# Minibinder design against D,D-heptose 1,7-bisphosphate phosphatase

The target is D,D-heptose 1,7-bisphosphate phosphatase from the DPANN group.

Target sequence: MDAKKPAVFLDRDGVIIEEVQWLTKPEQVKVLPNAGKAIAKLNKSFLVIIISNQPVVGRGMCTEEDVKNANDVMLKVIAKDSARIDAIYNCFHHPIHGIGKYKAECECRKPKPGMTLQAAKDFNIDLKSSFTIGDKIGDIKAGFLAGTKTILVQTGYGGKDGFNDAVPDYVAKDLYSAVNIIMGETK

Starting binder sequence: RLTAEEKIMQMPEFRERARRELKRLKKVDKGESKAFAGLSKKQRKEFKKGLVRNYPELKELLDE

A model of the two together, with the target as the first chain:
Amino acid sequence: MDAKKPAVFLDRDGVIIEEVQWLTKPEQVKVLPNAGKAIAKLNKSFLVIIISNQPVVGRGMCTEEDVKNANDVMLKVIAKDSARIDAIYNCFHHPIHGIGKYKAECECRKPKPGMTLQAAKDFNIDLKSSFTIGDKIGDIKAGFLAGTKTILVQTGYGGKDGFNDAVPDYVAKDLYSAVNIIMGETK
Amino acid sequence: RLTAEEKIMQMPEFRERARRELKRLKKVDKGESKAFAGLSKKQRKEFKKGLVRNYPELKELLDE
């Protein structure tokens, strides 16, 4: 049996890039200060995986290709800091406002842990040694339900997304500060 | 029907984690811990309400 690997699961919006609510175009992508440097530090010891709800697609506001193009802009910017994202998981569904195939009560839309659990299967991840970093309590709940440790960042929504049903293990100012907490915990 | 989320939350491991988090929030409110630096008192109060909503047995611990 191969040894399981630790991972850090990141939300994209409000953690890596500025939260703009309905990001639909690559031109809206603005990487947050030090986000690339933070991810590069994680790359030394962790798989780094993005777990993102993108209901803008399901709501018909843009296409899956638009999401890919926005992600490519983000990846190009953080690559300047030698940062690597090992995988990106998106949920495009919305159970009420989804259009066509995107109208679904799925298992992947956060706060459900489906994408995190799938990534753990795909990459043989040890969830108990892994972390979830998000700016919304919905992100924290997804990590909690998957069995990771959780860190709320104060960028983006700062936990003010209207939910109160998951308590983060740590609170950090931003992604860079969250990574410093992680590096202190893994010694 | 119970969702996968609801089934997971009823597991003993998750109930015990919730109890531990409520104790941590109470220590912060008493000034006995610096955990959750940057969260407002209002946010901590909302978290306590959410924990008790999901785990009603914790109300007794909250009232201590």

All structures and outcomes here are computed predictions rather than measurements, and real binding may differ.

## The target's Val167 loop and Phe144 helix

The first design makes F47E in helix 3 of the starting binder, where Phe47 rests against the target's Ile137, Asn164, Ala166, Val167 and Pro168. According to the prediction, F47E makes the binder worse at holding the target. The variant cannot be placed with confidence, so its contacts are unknown, but a charged carboxylate probably suits this largely nonpolar patch poorly. The starting binder remains the parent, the best design so far and the basis for the next mutation.

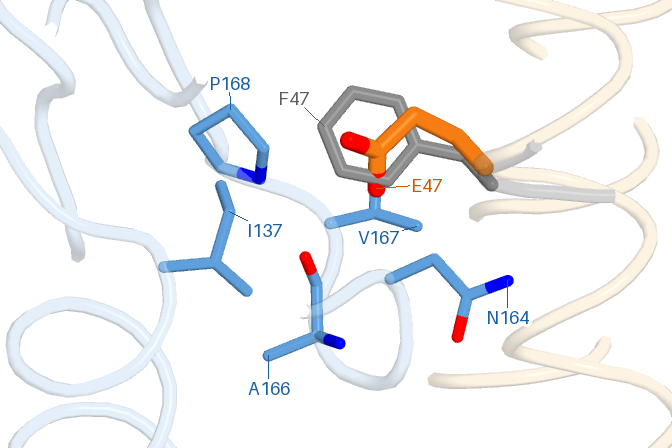
F47E laid onto the parent's pose, with the old side chain gray, the new one orange, and target Ile137, Asn164, Ala166, Val167 and Pro168 blue. In every panel, a dashed line is a polar contact in that particular model; a bond that most other predictions lack is treated as absent in the text.

I8L changes a helix 1 residue that leans on the target's Leu145. When it is introduced into the parent, predicted binding holds steady. Leu8 only grazes target Pro113 and Leu145, so in this setting moving the side chain's branch seems to offer no better fit. The parent keeps Ile8.

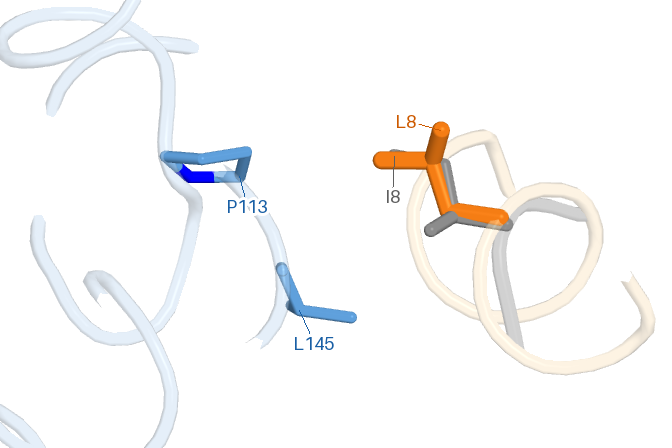
I8L beside target Pro113 and Leu145.

R17K alters helix 2, where Arg17 lies against target Phe144, hydrogen-bonds to the backbone of Thr148 and forms a salt bridge with Asp169. The mutation improves predicted binding. Lys17 retains the packing and the salt bridge, while the hydrogen bond drops out, as does the contact between binder Leu25 and target Val167. Lysine offers a similar pairing of hydrocarbon stem and positive tip, but the contacts do not explain the gain. R17K is carried forward.

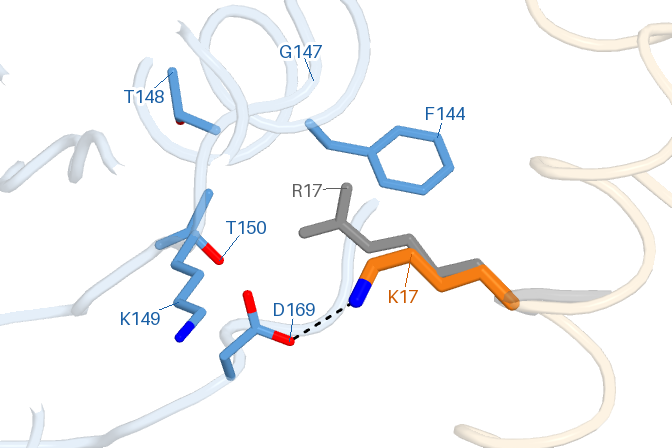
R17K with nearby target residues, including Phe144, Thr148 and Asp169.

## The target's stretch from Asn164 to Val171

E46T replaces a helix 3 glutamate that hydrogen-bonds to target Asn164 through both its backbone and its side chain. The computed verdict on this design is that it is detrimental. No reliable pose emerges. Threonine may be too short to reproduce the side-chain bond, and its branching next to the backbone is generally unfavorable in a helix. Glu46 stays.

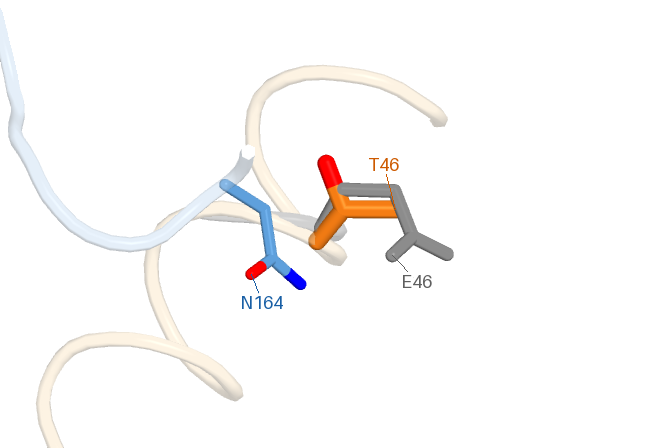
E46T beside target Asn164.

E21I changes a helix 2 residue that touches target Val167 and sits near the like charge of Asp169. The variant's predicted affinity is far lower than the parent's. Its placement is uncertain, leaving no contacts to interpret. Removing a repulsion might look helpful, but a branched, nonpolar side chain may be a poor neighbor for the target's charged aspartate. The mutation is dropped.

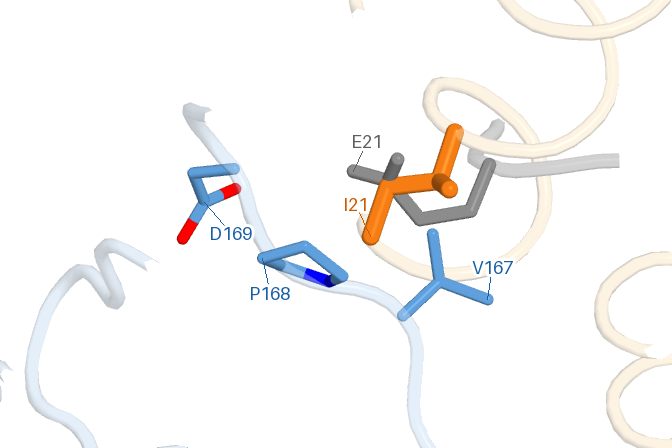
E21I with target Val167, Pro168 and Asp169.

The next design combines A4L and F47M. Ala4, in helix 1, has no consistent contact with the target, while Phe47 covers the target patch of Ile137, Asn164, Ala166, Val167 and Pro168. According to the prediction, the pair makes the binder better at holding the target. Leu4 also finds no steady partner, and Met47 settles against target Val167 and Pro168. Flexible, nonpolar methionine may fit there more comfortably than a rigid ring, but neither mutation is tested alone, so neither can take the credit. Both enter the parent.

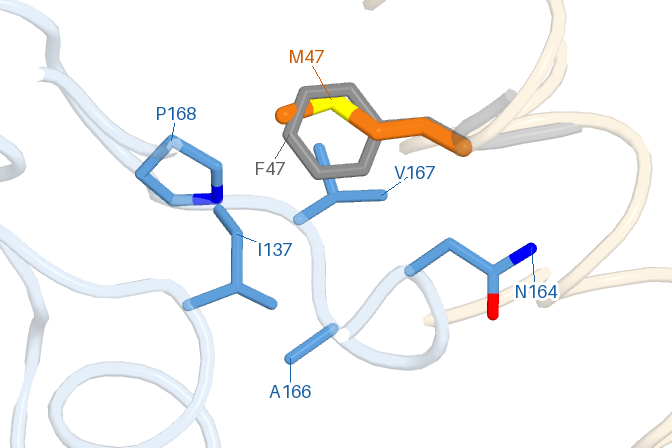
F47M among target Ile137, Asn164, Ala166, Val167 and Pro168.

E21N returns to binder Glu21, still against target Val167 and close to Asp169. With this mutation in the parent, modelled binding is about unchanged. Asn21 keeps the Val167 contact and removes the pairing of like charges. Taken with E21I, this suggests that the repulsion costs little and that a polar side chain matters more here than its charge. The parent keeps Glu21.

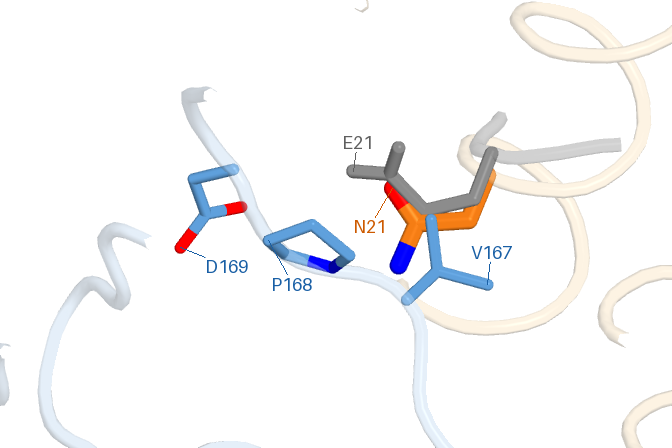
E21N with target Val167, Pro168 and Asp169.

F36E falls in the binder loop between helices 2 and 3, where Phe36 covers target Val167 and Val171. The mutation weakens predicted binding. Glu36 makes no lasting contact, and binder Gln43 leaves target Lys160. Binder Arg24 shifts its hydrogen bond from the backbone of target Asp169 to that of Pro168. Binder Met47 and Asn54 gain contacts with target Ile137 and Asp165 respectively, but these apparently cannot repay the loss of nonpolar cover over the valines. Phe36 stays.

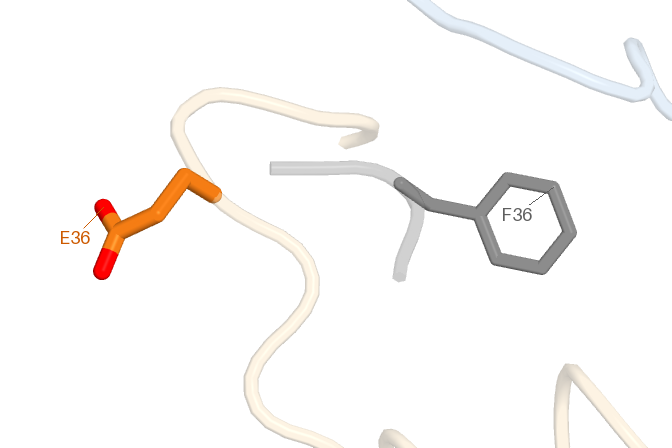
F36E with the parent laid onto the new pose and no target residue near enough to draw.

## Target Phe144 and Asp165

F14L changes a helix 2 residue whose ring, in the current parent, meets target Phe144. The prediction judges this design beneficial. Leu14 reaches both Phe144 and Leu145 on the target. Elsewhere, binder Asn54 gains a hydrogen bond to target Asp165, and binder Glu5 no longer sits near that aspartate's like charge. The smaller side chain may let the binder seat itself better, with effects beyond the mutated position. This design becomes the parent.

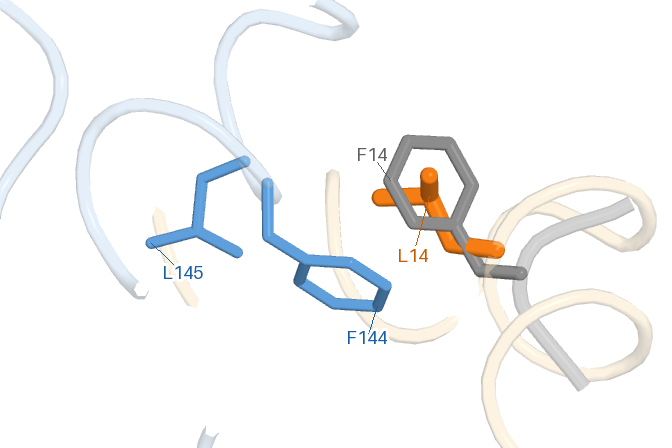
F14L beside target Phe144 and Leu145.

N54R replaces the helix 3 asparagine that rests on target Asp165 and hydrogen-bonds to both its backbone and its side chain. Compared with the parent, the variant has a much lower expected affinity. Arg54 merely brushes target Phe144 and Asp165, and binder Glu46 loses its backbone bond to target Asn164. Although arginine could in principle pair with aspartate, it is probably too long for a site where a short amide fits closely. Asn54 is retained.

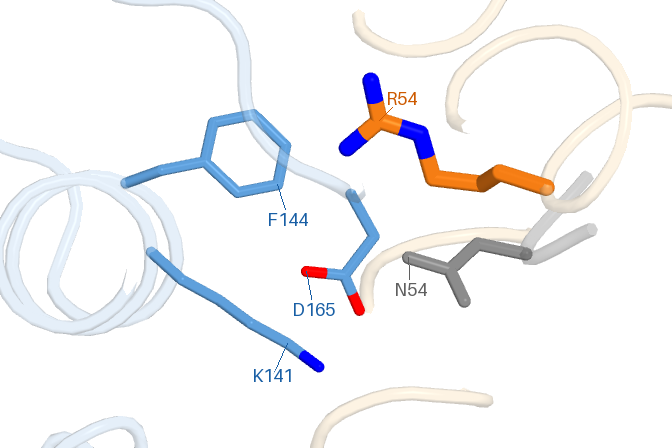
N54R with target Lys141, Phe144 and Asp165.

G50A adds a methyl group in helix 3, where Gly50 lightly touches target Asn164 and Asp165. According to the prediction, it makes the binder far worse at holding the target. Ala50 presses on Asp165, and binder Met9 and Glu46 gain packing against target Phe144 and Asn164 respectively. However, Asn164 loses its hydrogen bonds to binder Arg53 and the Glu46 backbone. Alanine usually favors a helix, but here the absence of a side chain seems to let the target loop approach closely enough to bond. Gly50 stays.

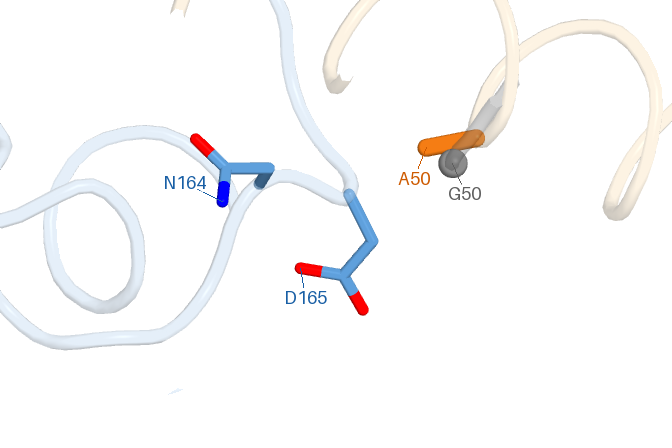
G50A beside target Asn164 and Asp165.

## The binder's loop and the helical faces around it

G38F puts a ring on the binder loop, where the Gly38 backbone hydrogen-bonds to target Gln154. When it is introduced into the parent, predicted binding declines sharply. Phe38 lies against target Gln154, Val171 and Ala172, but the hydrogen bond is gone. Glycine may allow a loop shape or a close approach that a bulky residue cannot, and the added packing does not appear to compensate. The parent is unchanged.

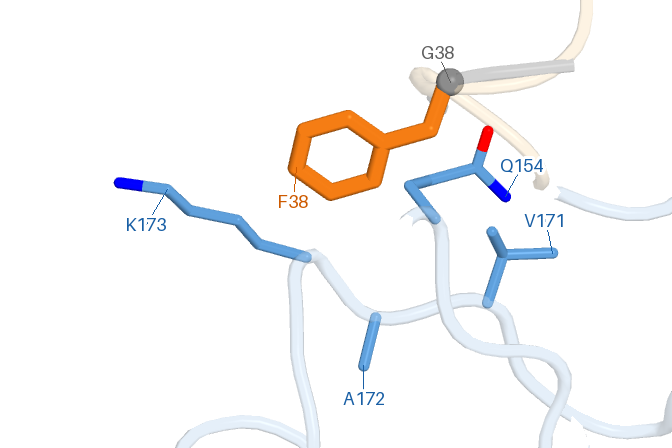
G38F with target Gln154, Val171, Ala172 and Lys173.

L51I swaps the helix 3 leucine that contacts target Val167 for its isomer. The mutation weakens modelled binding. Ile51 still touches Val167, so the contacts do not account for the difference, although branching nearer the backbone could strain the helix or alter the fit. Leu51 is kept.

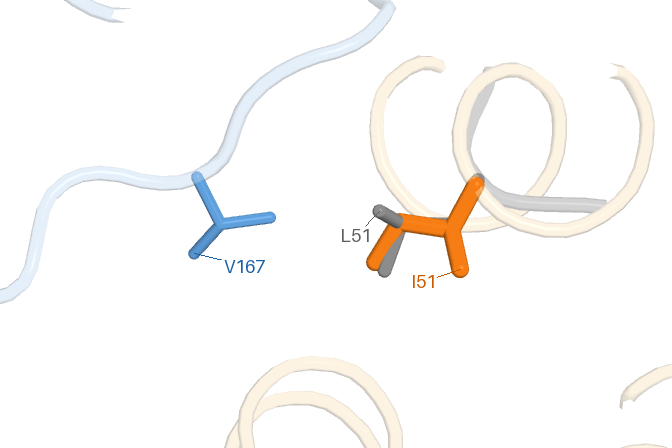
L51I beside target Val167.

I8L is now made in a parent carrying A4L, F14L, R17K and F47M, with Ile8 still against target Leu145. The computed verdict this time is favorable. Leu8 packs against Leu145, which it only grazed in the starting background. The intervening mutations may have positioned helix 1 to suit leucine, so a neutral result in one parent need not hold in another. I8L is carried forward.

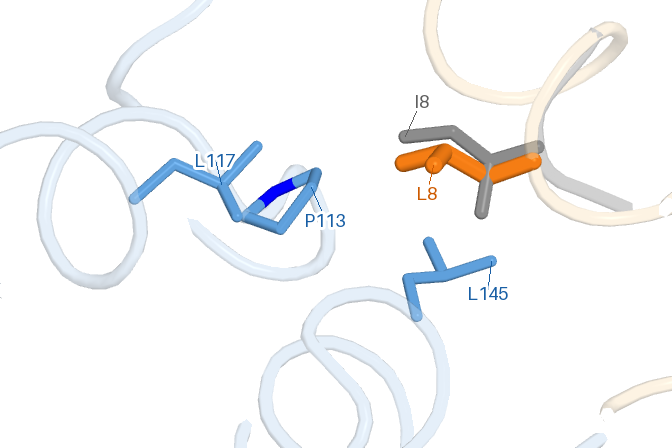
I8L with target Pro113, Leu117 and Leu145.

F36E is also repeated in the updated parent, where Phe36 still spans target Val167 and Val171. The variant's predicted affinity is again lower than the parent's. Glu36 only skims target Val167, Pro168 and Val171. As before, binder Arg24 moves its bond from the backbone of target Asp169 to Pro168, and binder Gln43 loses target Lys160. The same result in two backgrounds supports a need for nonpolar cover here, and Phe36 remains.

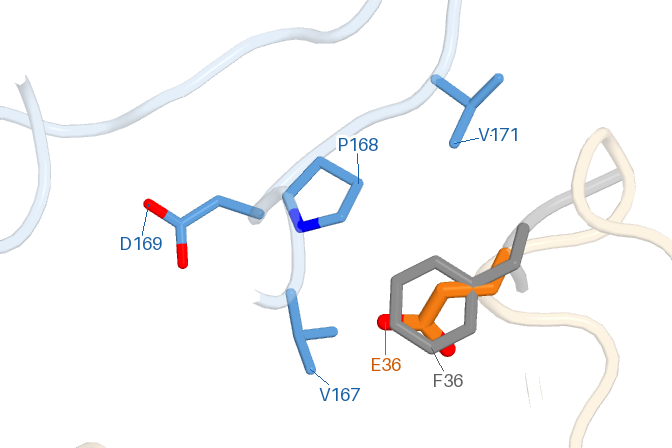
F36E with target Val167, Pro168, Asp169 and Val171.

K49V changes a helix 3 lysine that makes only glancing contact with target Asn164. According to the prediction, it leaves the binder no better or worse at holding the target. Val49 touches Asn164 just as lightly, which suggests that this side chain contributes little to the interface. The parent keeps Lys49.

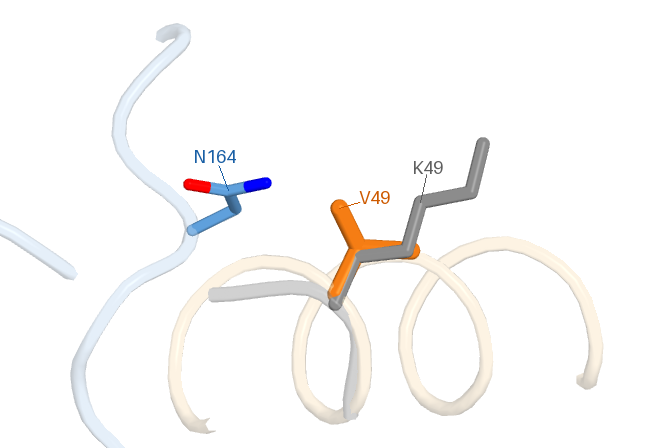
K49V beside target Asn164.

L14V shortens the helix 2 residue that bridges target Phe144 and Leu145. When it is introduced into the parent, computed binding falls steeply. Val14 reaches only Phe144, and binder Met9 also loses its contact with Leu145. With phenylalanine, leucine and valine all tried here, the likely requirement is a particular size and shape, since being nonpolar is not enough. Leu14 stays.

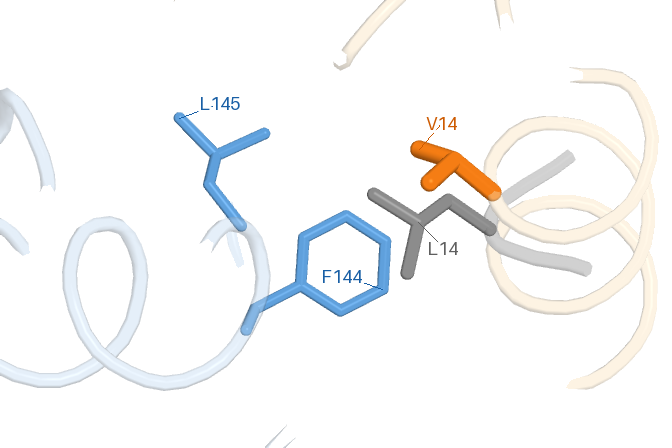
L14V beside target Phe144 and Leu145.

## The interface as a whole

The best design carries A4L, I8L, F14L, R17K and F47M. It is predicted to bind far better than the starting binder, and its interface is modelled with confidence.

Final binder sequence: RLTLEEKLMQMPELREKARRELKRLKKVDKGESKAFAGLSKKQRKEMKKGLVRNYPELKELLDE

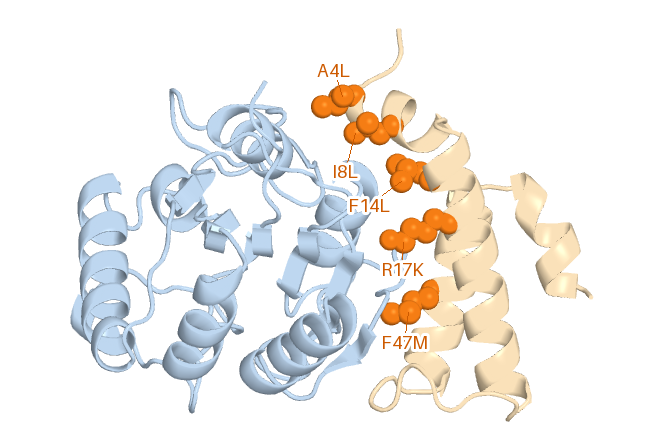
The final complex, with the target pale blue, the binder pale orange and the side chains that differ from the start as orange spheres.

The predictions favor well-fitted nonpolar side chains on two target patches. At Phe144 and Leu145, the binder supplies Leu8, Met9 and Leu14, with leucine preferred at position 14 over both a larger and a smaller residue. Salt bridges flank this patch, from binder Glu5 to target Lys141 and from binder Lys17 to target Asp169. In the final model, Lys17 also bonds to the backbone of target Thr148. The second patch, formed by target Ile137, Val167, Pro168 and Val171, takes binder Leu25, Phe36, Leu39, Met47 and Leu51.

They also favor closely fitted hydrogen bonds to the target's loops. Binder Glu46 and Arg53 hold target Asn164, and the short amide of binder Asn54 holds target Asp165. Binder Arg24 and Gln43 bond to the target backbone at Asp169 and Gly158 respectively. On the binder, glycine is preferred at positions 38 and 50 and a polar residue at 21, while position 49 tolerates valine.

The changes to avoid, according to the predictions, are glutamate at binder positions 36 and 47, added bulk at either of those glycines, and arginine at 54. Side chains that branch next to the backbone also fare poorly at 14, 21, 46 and 51. Extra packing appears to be a poor trade on this target when it displaces an existing hydrogen bond.